# Reshaping a nanobody against a cupin barrel protein

The target was a Cupin 2 conserved barrel domain-containing protein from Intrasporangiaceae, possibly one domain of it: MAEGISIGGRPAEDAPAPWEAIPSEPGAPAVVDLTAYGEGLLAQARADARGKASAPVLKSERQRALLVALTVGAGLAEHSSPPAASLHVLSGRFRLYAGDVEWICGPGQLVAIPPERHAVDCLEDGVFLLTVTPPARS

The starting nanobody, numbered sequentially rather than by an antibody scheme, was: QVQLVESGGGLVRTGGSLRLSCAASGSTFGLITAKWYRQAPGLQREWIATIYGSGSTDYASSVEGRFTGSRENEETVYLYLNNLEPEDTAVYYCEVFILGDIDIYWGQGTQVTVSS

The site combined largely hydrophobic strands, bearing the target's Leu66, Val68 and Val132, with loops that included His79 to Pro83, Arg117 and Pro134 to Ser138. Nothing was measured in a lab: all structures were computed, and each effect was judged from a prediction model's score for the interface. The starting nanobody could not be placed on the target with confidence.

## CDR1 and CDR3 along the strands and loops

The first candidate, L31V in CDR1, was a better predicted binder and became the running best. The complex now had a credible pose, yet Val31 made no consistent contact with the target. Any benefit was presumably indirect, perhaps through the shape of the loop.

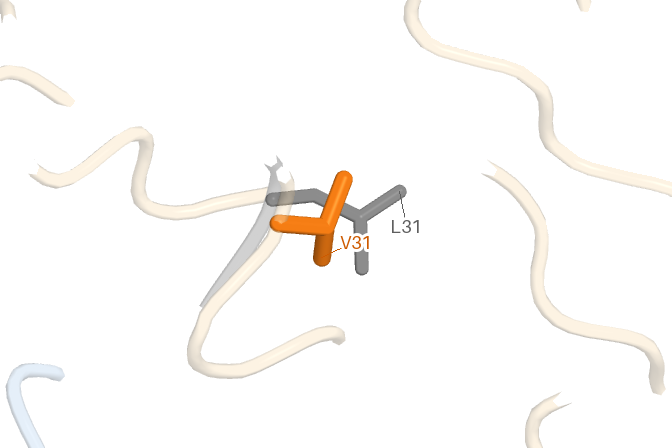
L31V, with no target residue near enough to draw; close-ups show old side chains in gray, new ones in orange and target residues in blue. The close-ups each come from a single predicted structure, whose polar contacts are dashed; a bond that most other predictions lack is treated as absent in the text.

F97N, in CDR3, was inferior by the score. Phe97 had only grazed the target's His79, but with a small polar amide in its place the pose became uncertain.

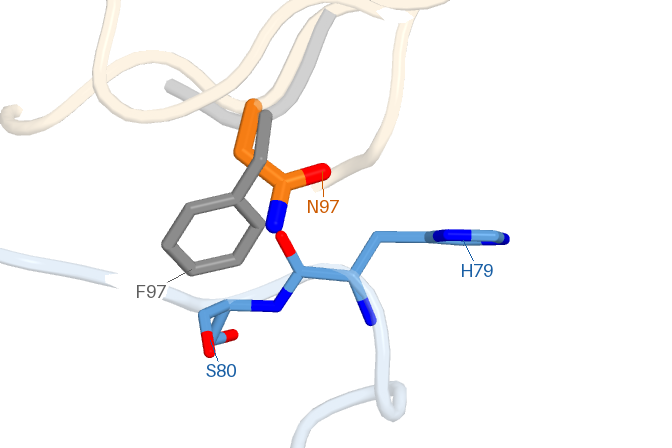
F97N, overlaid on the earlier pose, with the target's His79 and Ser80.

Back in CDR1, F29L brought a predicted loss. Phe29 had rested against the target's Pro56, Lys59, Arg64, Ala65 and Leu66, and the leucine variant had no reliable placement. Leucine is also hydrophobic, so the ring's size and flat shape probably mattered.

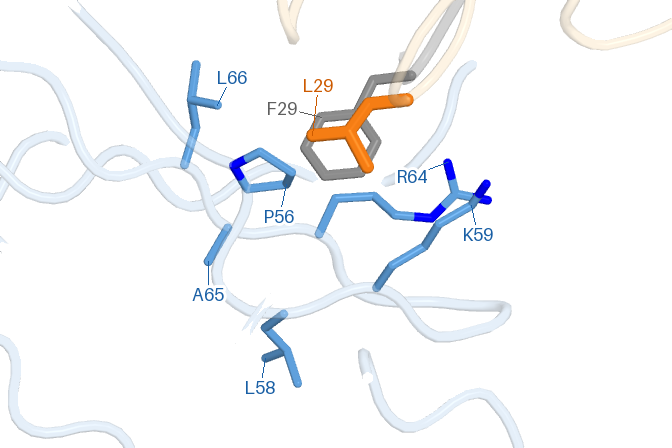
F29L with the target's Pro56, Leu58, Lys59, Arg64, Ala65 and Leu66.

Pairing D58N in CDR2 with F97P gave a far poorer predicted binder, with no dependable pose. Asp58 had made no lasting target contact, and Phe97 only its light one with His79. Proline may have distorted the backbone, but the two effects could not be separated.

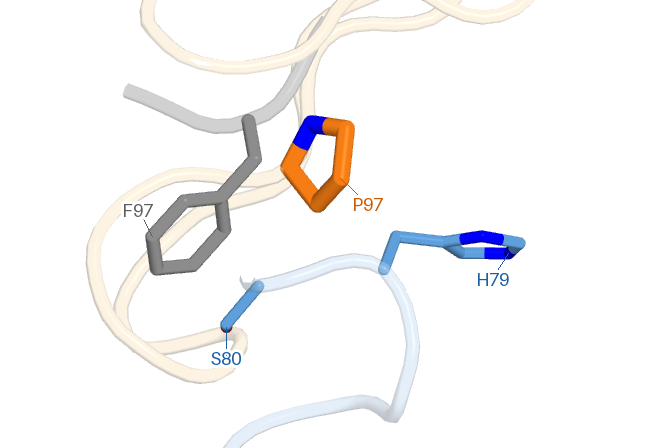
F97P, overlaid on the earlier pose, with the target's His79 and Ser80.

L99I and D101Q, both in CDR3, were together predicted to be harmful. Leu99 had packed against the target's Leu66 and Val132, while Asp101 had brushed the target's Ser54. Either the shifted branch point or the missing charge could have left the pose uncertain.

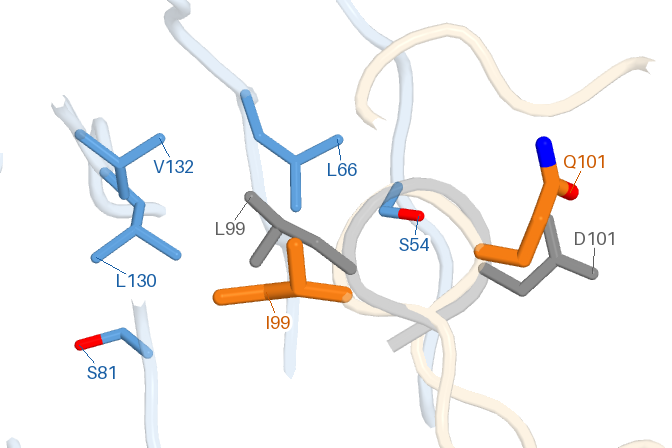
L99I and D101Q with the target's Ser54, Leu66, Ser81, Leu130 and Val132.

F97Q produced a predicted loss. Glutamine reaches farther than asparagine, but this amide also failed to sustain a well-defined pose near the target's His79.

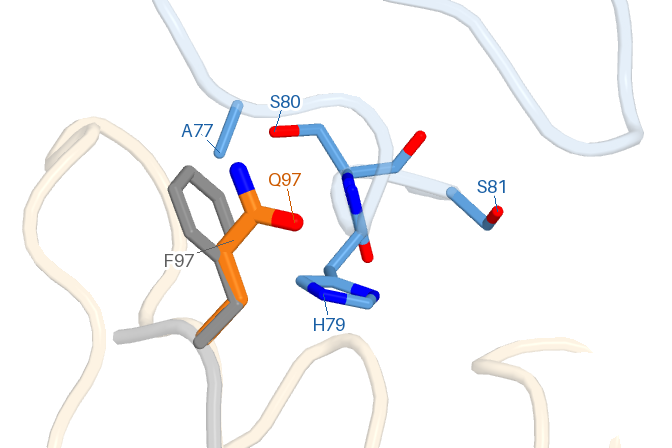
F97Q, overlaid on the earlier pose, with the target's Ala77, His79, Ser80 and Ser81.

The next candidate, F97L, was a poorer predicted binder, again without a trustworthy placement. Hydrophobicity alone seemed insufficient. The faint contact with the target's His79 did not explain this sensitivity; the ring may also have supported the nanobody's own loops.

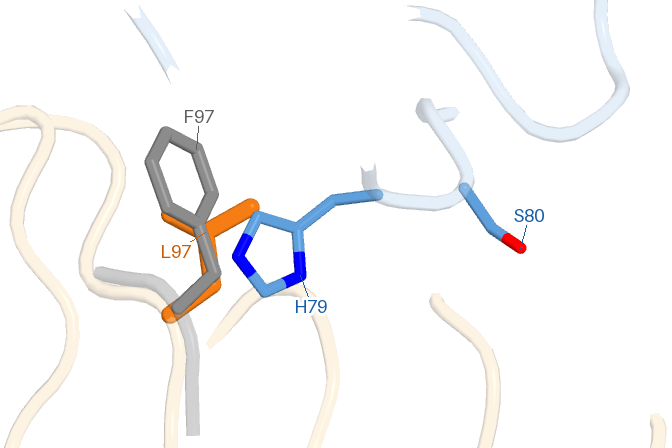
F97L with the target's His79 and Ser80.

I32F, in CDR1, was predicted to be harmless but no real help, so the running best kept Ile32. Isoleucine had lain against the target's Pro82, and phenylalanine also reached Val132 and Pro135. Touching more of the target did not automatically improve the prediction.

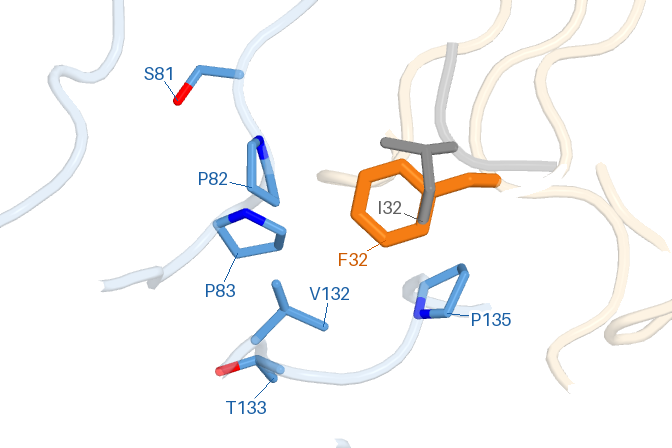
I32F with the target's Ser81, Pro82, Pro83, Val132, Thr133 and Pro135.

With F29Q, the nanobody was inferior by the score and its position became unclear. Like leucine, glutamine lacks a broad ring, which suggested that the target patch around Pro56 and Leu66 suited an aromatic side chain.

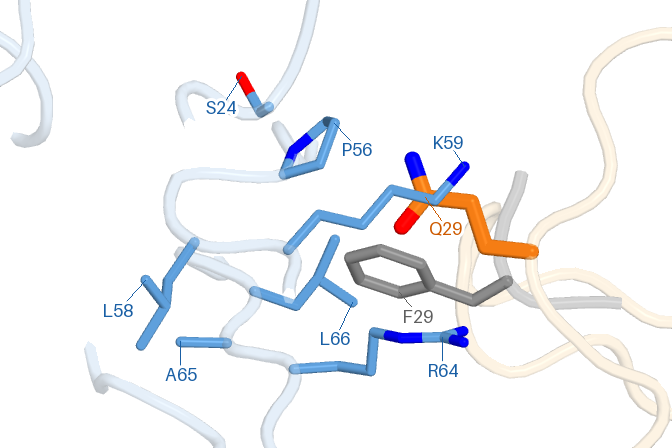
F29Q, overlaid on the earlier pose, with target residues including Pro56, Lys59, Arg64 and Leu66.

## The His79 loop and the neighbouring strands

T33E, in CDR1, delivered a large predicted gain and became the running best. Thr33 had scarcely reached the target's Ser80 and Ser81. Glu33 packed against His79 and Ser80, hydrogen-bonded to the side chain and backbone of Ser80, and formed a salt bridge with the target's Arg117. The backbone of the nanobody's Gly53 also gained a hydrogen bond to Ser80. A long, negatively charged side chain appeared well matched to this polar spot with its positive arginine.

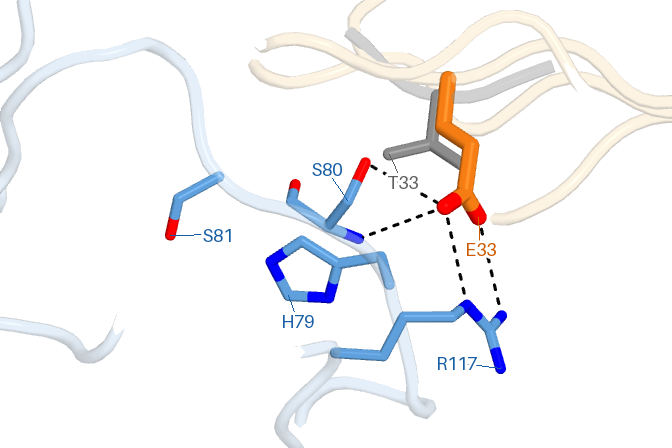
T33E with the target's His79, Ser80, Ser81 and Arg117.

L99Y was predicted to be very harmful. Leucine's packing on the target's Leu66 and Val132 gave way to an unresolved pose. Tyrosine may have been too bulky or polar for this hydrophobic surface, and the earlier isoleucine candidate, though not a clean test, was also consistent with a preference for leucine's shape.

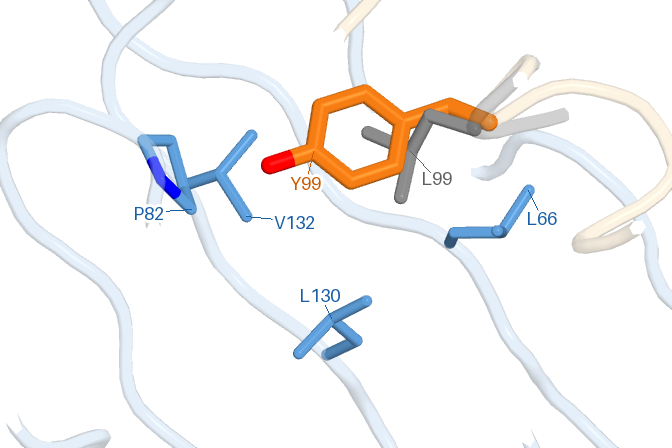
L99Y with the target's Leu66, Pro82, Leu130 and Val132.

Combining I32L with Y52G in CDR2 gave a far better predicted binder, and both substitutions entered the running best. Ile32 had by then been touching the target's Pro82 and Pro135, whereas Leu32 lay against His79 and Pro82. Tyr52 had packed on the target's Arg117, while Gly52 merely skimmed Ser80, and Glu33 lost hydrogen bonding to that serine. Removing the ring may have let the loops settle more comfortably, but the contacts did not account for so large a gain, and neither substitution was tested alone.

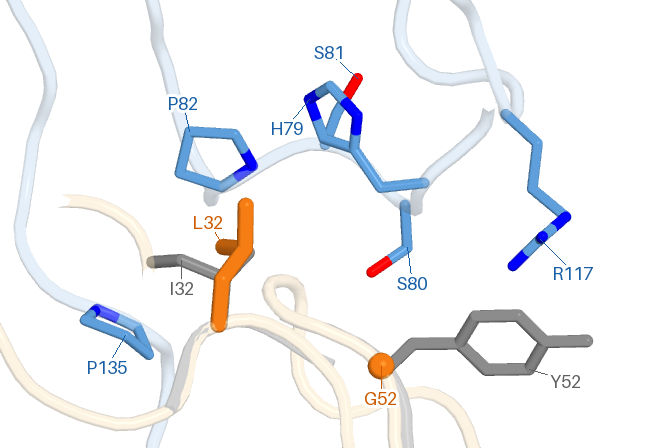
I32L and Y52G with the target's His79, Ser80, Ser81, Pro82, Arg117 and Pro135.

## Around Ser80, Arg117 and Arg50

The reversion E33T caused a large predicted loss. Threonine hydrogen-bonded to the target's Ser80, but the Arg117 salt bridge disappeared, and neither Thr33 nor Leu32 packed on His79. A short, neutral side chain apparently could not stand in for the carboxylate.

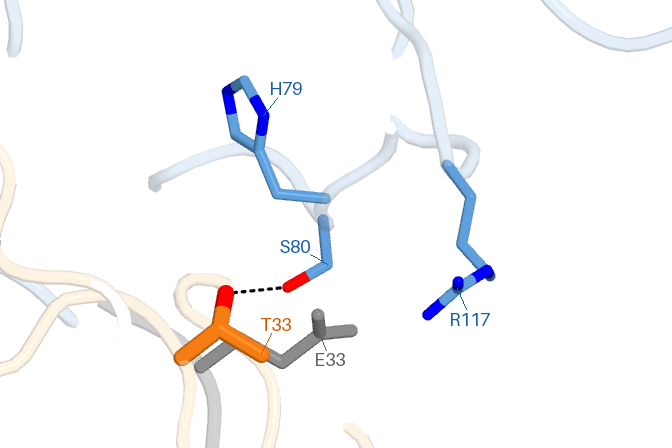
E33T with the target's His79, Ser80 and Arg117.

E33V was far inferior by the score. Valine made only glancing contact with the target's His79 and Ser80 and could form no salt bridge. Leu32 again lost His79, and new packing between the nanobody's Leu99 and the target's Leu130 did not compensate.

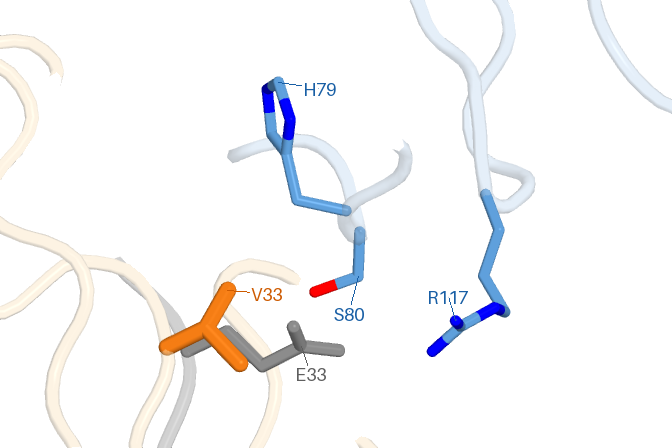
E33V with the target's His79, Ser80 and Arg117.

L32Q together with D103Y in CDR3 made a poorer predicted binder. Gln32 kept the target's Pro82 and hydrogen-bonded to the Ser80 backbone, but gave up His79. Tyr103 exchanged aspartate's salt bridge with the target's Arg50 for a hydrogen bond and packing on Arg50 and Lys52. Elsewhere, the nanobody's Thr28 backbone bonded to the target's Lys59, and Leu99 reached Leu130. The lost charge pair or His79 packing may have outweighed these additions, though neither substitution could be singled out.

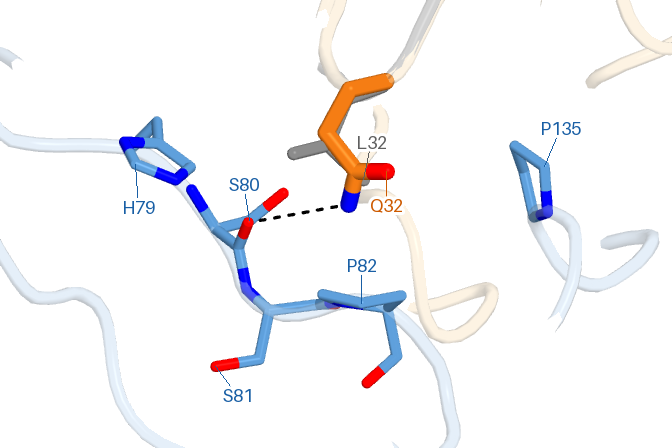
L32Q with the target's His79, Ser80, Ser81, Pro82 and Pro135.

E33L was predicted to be very harmful. Leucine preserved packing on the target's His79, and Leu99 picked up Leu130, but the Ser80 contact and Arg117 salt bridge were gone. All three replacements for Glu33 lacked that charge pair, making it the likeliest common explanation.

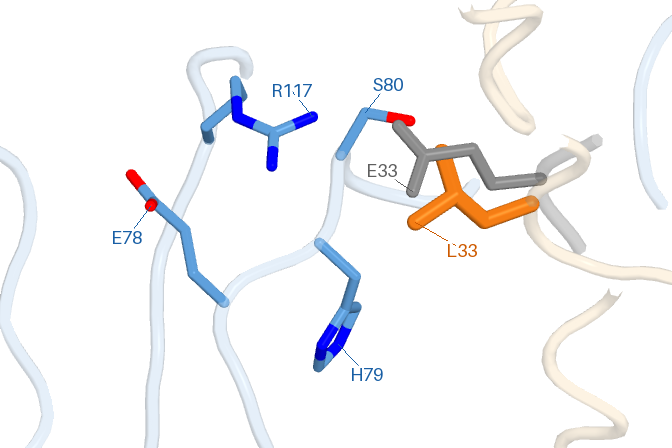
E33L with the target's Glu78, His79, Ser80 and Arg117.

## The interface as a whole

The best design overall carried L31V, I32L, T33E and Y52G. It was a far better predicted binder than the start, with a confidently modelled interface.

Its sequence was: QVQLVESGGGLVRTGGSLRLSCAASGSTFGVLEAKWYRQAPGLQREWIATIGGSGSTDYASSVEGRFTGSRENEETVYLYLNNLEPEDTAVYYCEVFILGDIDIYWGQGTQVTVSS

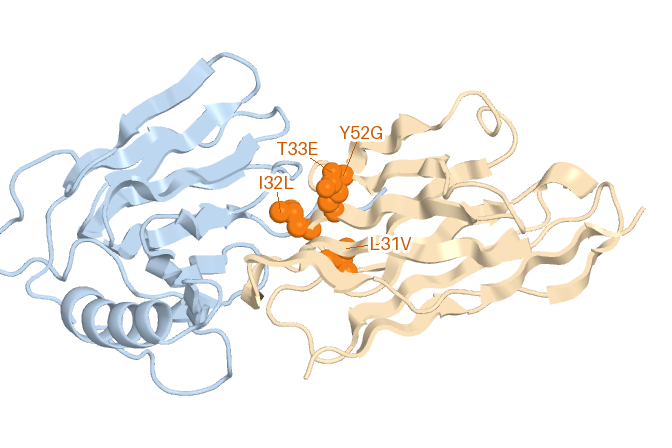
The final complex, with the target in pale blue, the nanobody in pale orange and side chains that differ from the start as orange spheres.

The predictions most clearly favored glutamate at nanobody position 33, long enough to pack on the target's His79 and pair with Arg117. They also favored phenylalanine at 29 on the Pro56 and Leu66 patch, phenylalanine at 97 beside His79, and leucine at 99 on Val132. Valine was preferred to leucine at 31, and Leu32 with Gly52 was supported as a pair.

Other modelled contacts were never tested individually. The nanobody's Asp103 paired with the target's Arg50, and Ile102 packed on Lys52, Ser54, Val68 and Leu76. The CDR2 backbone hydrogen-bonded to the target's Ser80, Ser81 and Ala136, while framework Arg71 and Glu74 packed on Pro135, with Glu74 also pairing with Arg64. The nanobody's Lys35 remained close to the like-charged Arg117, a possible liability.

The predictions argued against neutral replacements at 33, loss of the rings at 29 or 97, and a bulky tyrosine at 99. They favored matching charge and shape at these positions over simply adding contacts.